User: A methionine on a helix of the phosphocarrier protein HPr sits in the middle of the site covered by this 81-residue minibinder. What surrounds it?

The target, HPr: MVEKTITINNELGLHARPAALFVQACGKYKSDIYIEKGDNKVNAKSIMGIMALGVYQGEEIKIIASGYDEEDALKGITEFLENLK

The starting binder: MSLIDKFAEATEILLDALEQGASVKTLQKLYREHIRLANKIMKADVSKETKRRFKENLKKVDDRILNNLSMDKIVAILKNQ

This is the structural model for those sequences.
Amino acid sequence: MVEKTITINNELGLHARPAALFVQACGKYKSDIYIEKGDNKVNAKSIMGIMALGVYQGEEIKIIASGYDEEDALKGITEFLENLK
Amino acid sequence: MSLIDKFAEATEILLDALEQGASVKTLQKLYREHIRLANKIMKADVSKETKRRFKENLKKVDDRILNNLSMDKIVAILKNQ
Repeated sequence: MVEKTITINNELGLHARPAALFVQACGKYKSDIYIEKGDNKVNAKSIMGIMALGVYQGEEIKIIASGYDEEDALKGITEFLENLK
Repeated sequence: MSLIDKFAEATEILLDALEQGASVKTLQKLYREHIRLANKIMKADVSKETKRRFKENLKKVDDRILNNLSMDKIVAILKNQ
């Protein structure tokens, strides 16, 4: 299991198109992927979960990956979020 | 009616609308209500059973959307959420 904390800087956060693209990017990996904000933890491959988590610009989230490709997943998801506009 | 019961009812309404090919405007309204109820459940101190039912309802909607709709349709439904 690997984890990393990231600040979301894009204007829309993880809503609408950014959320849909993020869920799609997470779906490429076999690992279980979770996003945690405060006390709330959701499956990163769940569009309902991501939208319900309500991640806005400037908020910190923790990415948690667990599985065969967990390091690739953490790296790829981190790069995706850093390039999110 | 309990919060999880309301969420389950909203889940079935949304699933029926998706299956029937409801308009994007109708789906956006139904999806917004789902997100509102889901957010309330996530902020509440709820039982293990409620958490299980919550995850089950999320999976039902996710499976219908992610497995059956194009990315363009998914983005259209999520627009203005």

Expert: HPr's Met48 is ringed by binder Tyr31 and His34 on helix 2 and Leu58 and Val61 on helix 3. All structures here are computed, and each effect reflects a prediction about the interface rather than a measurement.

User: Take that binder as the baseline. With p.Asn39Arg, is binding tightened or loosened?

Expert: Tightened, by the look of the prediction. On helix 2, Asn39 hydrogen-bonds to the backbone of target Ala52. Arginine keeps that bond, adds one to the backbone of target Met51 and rests against Ala52, so its reach probably helps. The change joins the baseline.

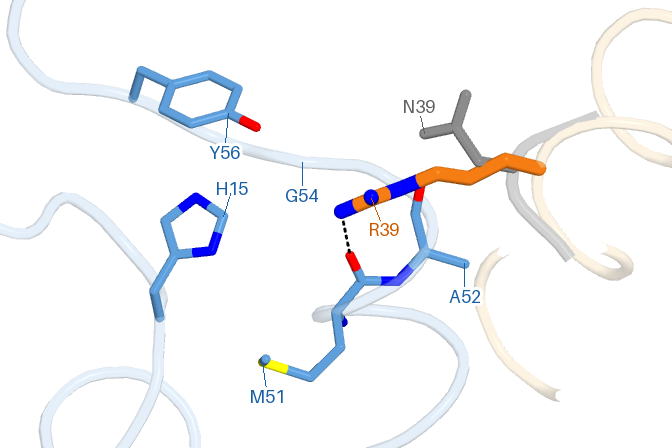
The p.Asn39Arg change near target Met51 and Ala52, with the old side chain gray, the new one orange and target residues blue. In every panel, a dashed line is a polar contact in that particular model; a bond that most other predictions lack is treated as absent in the text.

User: Is the p.Ile35Val mutant an upgrade or a downgrade?

Expert: A predicted downgrade. Ile35, on helix 2, spans target Met48, Met51 and Ala52. Valine, a carbon shorter, reaches only Met51, probably leaving this hydrophobic patch less covered.

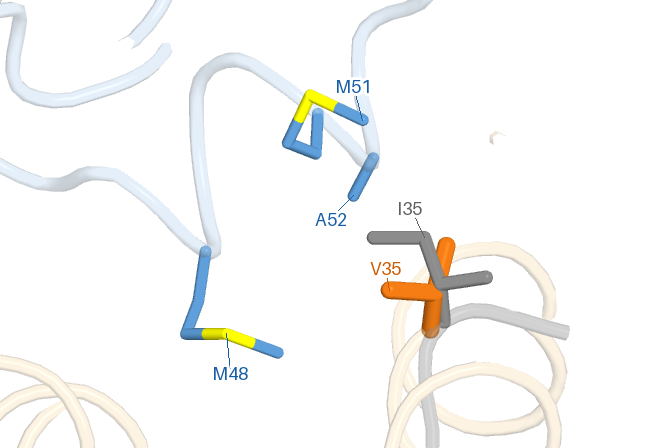
The p.Ile35Val change beside target Met48, Met51 and Ala52.

User: Does p.Ala38Ser with p.Gln81Ser reduce binding?

Expert: No, it increases predicted binding. Position 38, on helix 2, grazes target Ala52 either way. The binder's last residue mostly withdraws from target Met51, and binder His34 eases off target Met48. These contacts don't explain the gain, and neither change can be credited alone. Both carry forward.

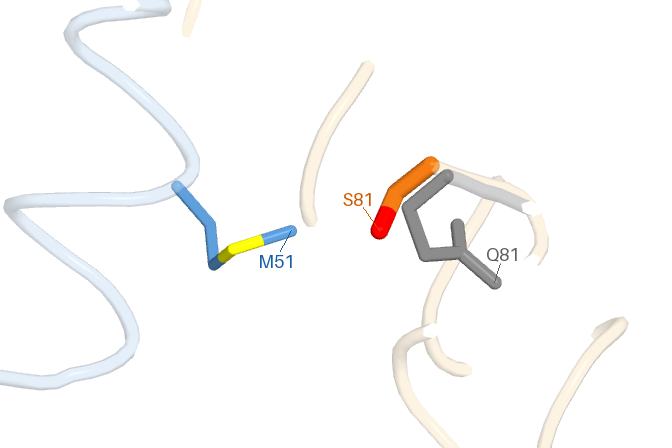
The p.Gln81Ser change beside target Met51.

User: After p.His34Val and p.Ser81Met, does the binder attach better?

Expert: No, about as before in the model. Val34 presses on target Met48, which histidine only skims, while Met81 finds no lasting partner. Binder Tyr31 and Ile35 gain contacts, but binder Ile65 loses target Ile47. The baseline stays.

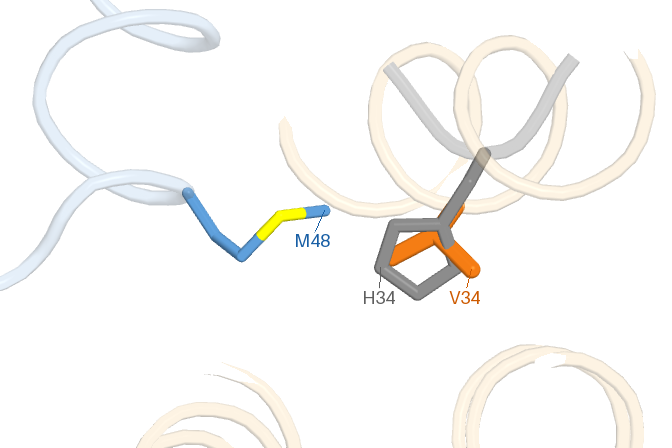
The p.His34Val change beside target Met48.

User: Is it true that p.Met71Glu would leave binding unaffected?

Expert: Yes, predicted binding is essentially unaffected. Met71, on helix 4, lies against target Ala20, Leu21 and Gln24, whereas glutamate meets target Ile47 and Met48 in a different pose. That says little about whether the original spot accepts a charge, and the change is not kept.

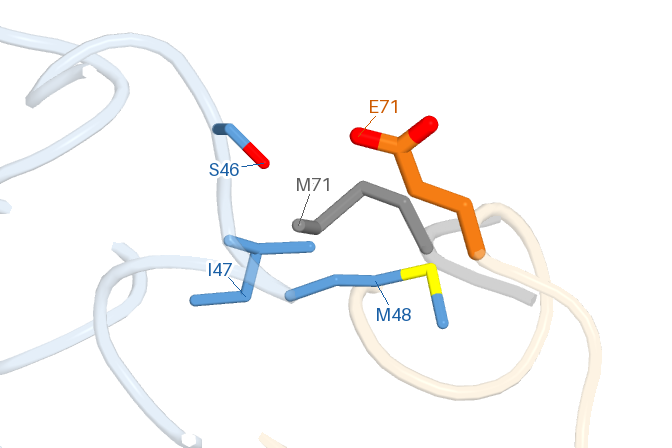
The p.Met71Glu change near target Ile47 and Met48, with the old binder laid onto the new pose.

User: Does p.Asp72Gln tighten or loosen binding?

Expert: Seemingly neither, as modelled. Asp72, on helix 4, forms a salt bridge with target Arg17, and neutral glutamine makes no consistent contact. The bridge may be worth little, or new packing by binder Tyr31 and His34 may offset its loss. Asp72 stays.

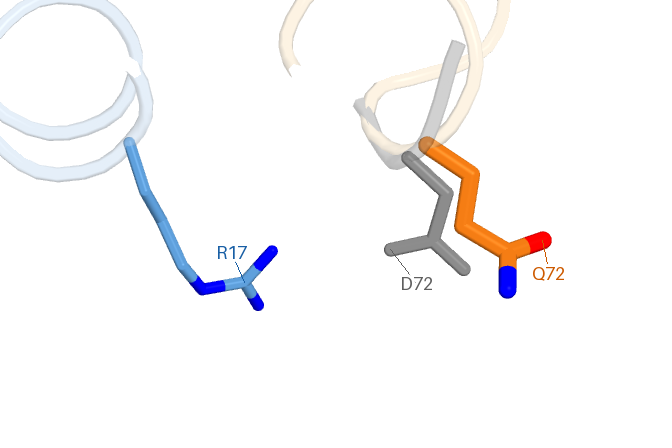
The p.Asp72Gln change beside target Arg17.

User: Is p.Leu58Gly with p.Asp62Lys an upgrade or a downgrade?

Expert: A large predicted downgrade, with no reliable placement on HPr. In the baseline, Leu58 leans on target Met48, while Asp62, also on helix 3, hydrogen-bonds to target Ser46 and the backbone of Ile47 and Met48. Backbone amides at a helix's start suit a carboxylate, which lysine cannot mimic, and glycine removes packing and can weaken a helix. Either change could be responsible.

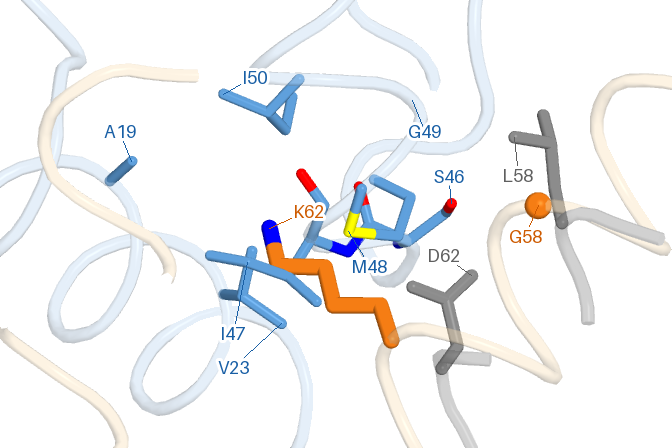
The p.Leu58Gly and p.Asp62Lys changes near target Ser46, Ile47 and Met48, with the mutant laid onto the earlier pose.

User: Does p.Val75Leu with p.Ser81Ala reduce binding?

Expert: Yes, predicted binding falls sharply. Val75, on helix 4, touches target Ala16 and Arg17, but leucine keeps only Arg17, and Ala81 merely brushes HPr. Binder Ile35, Leu66 and Met71 lose target Met48, Ile47 and Ala20, respectively. The larger leucine may prop the interface open, though its effect isn't isolated.

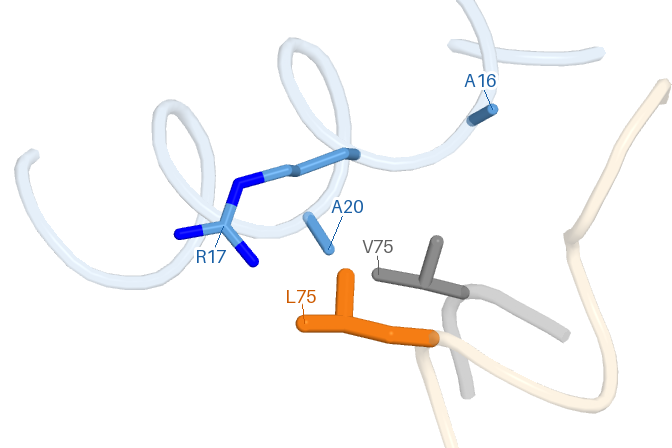
The p.Val75Leu change beside target Ala16, Arg17 and Ala20.

User: After p.Met42Phe, does the binder attach better?

Expert: No, it is predicted to attach less well. Met42, on helix 2, fits against target Asn40, Val42, Ala52 and Leu53. Phenylalanine loses Ala52, perhaps because a rigid ring follows this junction of strand and helix less closely than a flexible chain.

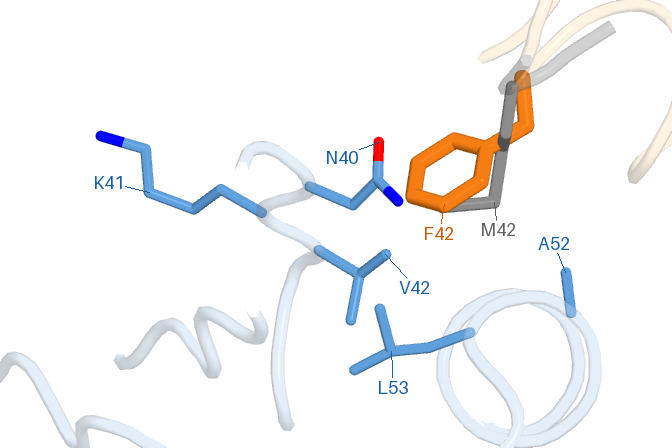
The p.Met42Phe change among target Asn40, Val42, Ala52 and Leu53.

User: Would p.Val61Ala leave binding unaffected?

Expert: No, binding is expected to drop. Val61 sits against target Met48, which alanine scarcely reaches. Binder His34 and Ile65 pick up contact with that methionine, apparently without making up the loss.

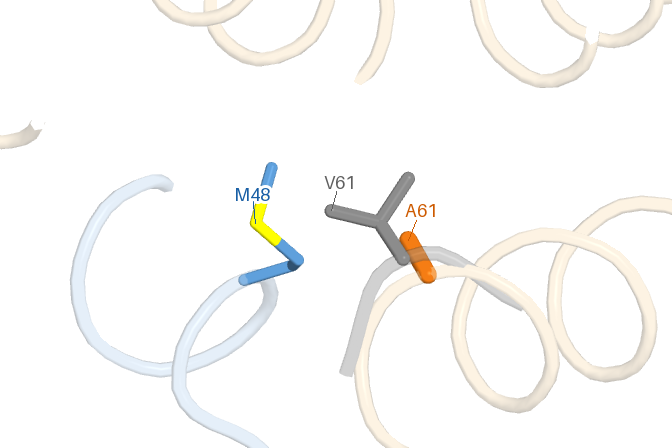
The p.Val61Ala change beside target Met48.

User: With p.Arg39Tyr, is binding tightened or loosened?

Expert: Greatly loosened, according to the prediction. Arg39 bonds to the backbone of target Met51 and lies against Ala52, while the mutant has no trustworthy pose to inspect. A stiff, bulky ring plausibly cannot approach that backbone as arginine or asparagine does.

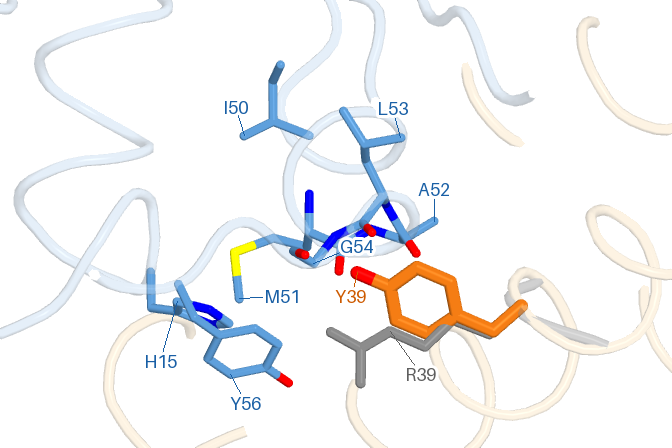
The p.Arg39Tyr change near target Met51 and Ala52, with the mutant laid onto the earlier pose.

User: Is p.Met42Val with p.Val61Tyr an upgrade or a downgrade?

Expert: A steep computed downgrade, with no dependable docking. Valine may fall short of target Val42 and Leu53, which binder Met42 reaches, and tyrosine may crowd target Met48 where binder Val61 fits. This mutant cannot separate the two.

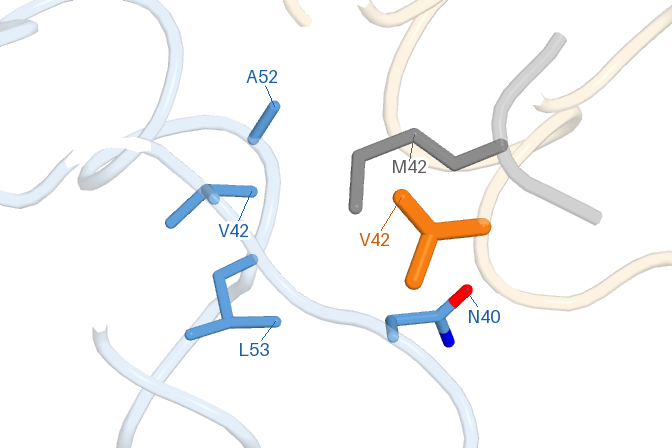
The p.Met42Val change among target Asn40, Val42, Ala52 and Leu53.

User: Does p.Met42Val reduce binding when paired with p.Leu66Glu?

Expert: Yes, the pair reduces predicted binding. The new valine keeps target Asn40 and Ala52 but misses target Val42 and Leu53. On helix 3, Leu66 covers target Val23 and Ile47, a nonpolar surface that charged glutamate no longer holds. Both losses may matter. A pose survives here, hinting that binder Tyr61 contributes to the previous mutant's larger fall.

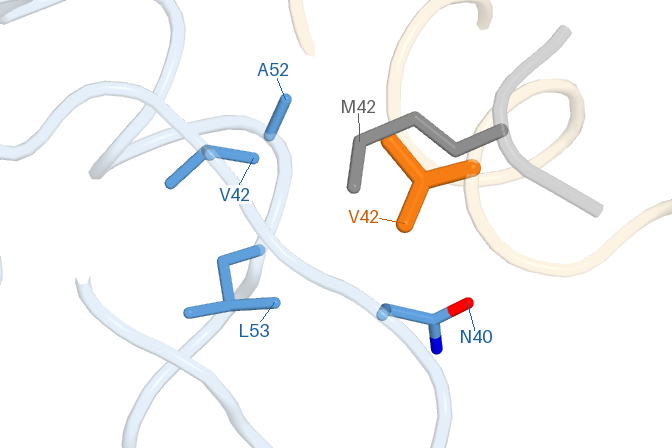
The p.Met42Val change beside target Asn40, Val42, Ala52 and Leu53.

User: After p.Tyr31Val, does the binder attach better?

Expert: Yes, far better in the prediction. Tyr31 rests on target Met48, and valine hardly reaches it. Binder His34 and Ile65 now close on that methionine, with Ile65 leaving target Ile47, while binder Asp62 gives up packing on Met48 but keeps its hydrogen bonds. Removing the ring may let its neighbours settle more snugly. This becomes the baseline.

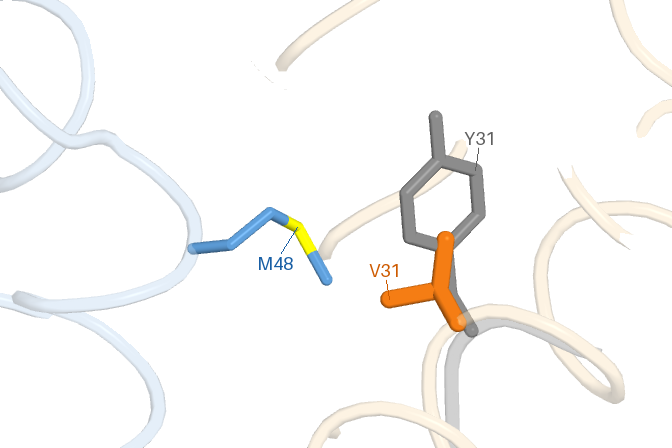
The p.Tyr31Val change beside target Met48.

User: Is it true that p.Leu78Pro would leave binding unaffected?

Expert: No, modelled binding drops. Leu78, on helix 4, covers target Ile47 and Met51, whereas proline, which tends to disrupt helices, holds neither. The pose shifts: binder Val24, Leu27 and Gln28 meet HPr, but binder Arg39 loses its backbone bonds and Ile35 leaves target Met51.

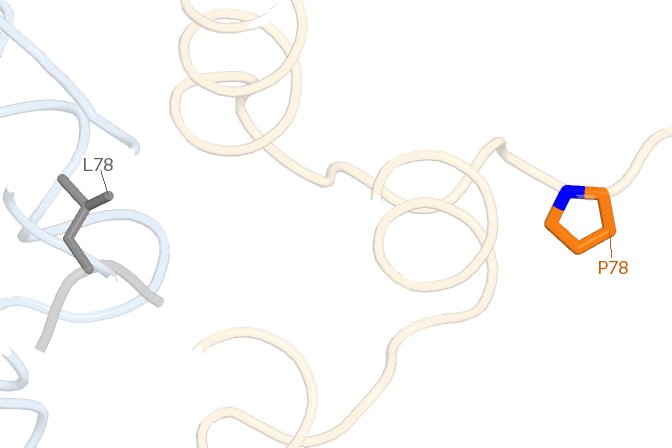
The p.Leu78Pro change, with the old binder laid onto the new pose.

User: With p.Ile35Leu, is binding tightened or loosened?

Expert: Seemingly neither, by the prediction. Ile35 now touches target Met48 and Met51, and leucine keeps both while adding Ala52. Given valine's result, size seems to matter more here than branching. The baseline keeps isoleucine.

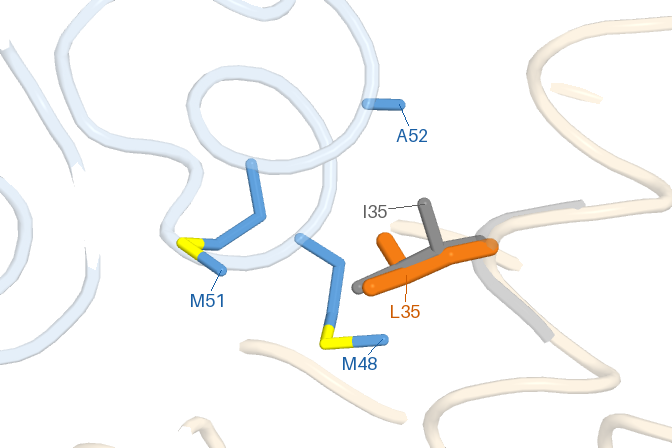
The p.Ile35Leu change beside target Met48, Met51 and Ala52.

User: Which design ranks highest overall?

Expert: The one carrying p.Tyr31Val, p.Ala38Ser, p.Asn39Arg and p.Gln81Ser, which is predicted to bind far better than the start, with a confidently modelled interface.

Its sequence: MSLIDKFAEATEILLDALEQGASVKTLQKLVREHIRLSRKIMKADVSKETKRRFKENLKKVDDRILNNLSMDKIVAILKNS

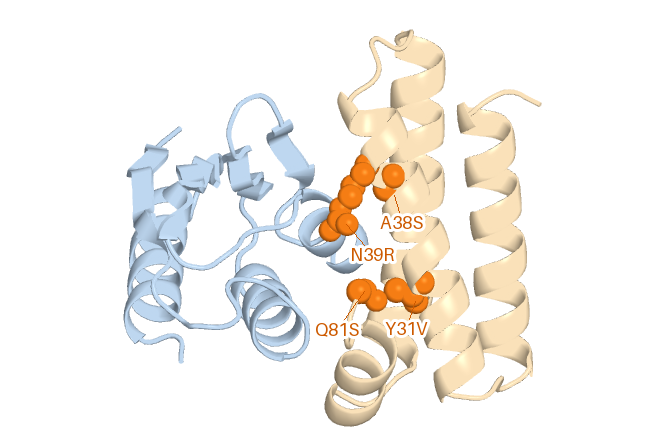
The whole final complex, with HPr pale blue, the binder pale orange and side chains that differ from the start as orange spheres.

User: What does this target want from a binder?

Expert: The predictions favor enclosing target Met48 with binder His34, Ile35, Leu58, Val61 and Ile65, with valine preferred to tyrosine at 31. Position 35 takes isoleucine or leucine, and shrinking either 35 or 61 is disfavored. Polar anchors flank this patch: binder Arg39 bonds to the backbone of target Met51 and Ala52, and binder Asp62 to target Ser46 and the adjoining backbone.

Further out, they favor flexible methionine at binder position 42, leucine at 78 and, on the evidence of paired changes only, leucine at 66 and valine at 75. Binder Met71 and Asp72 look more replaceable. They argue against aromatic rings at 39 and 42 and proline at 78. Gly58, Tyr61, Lys62, Glu66 and Leu75 in the binder are also suspect, though each appears only alongside another change.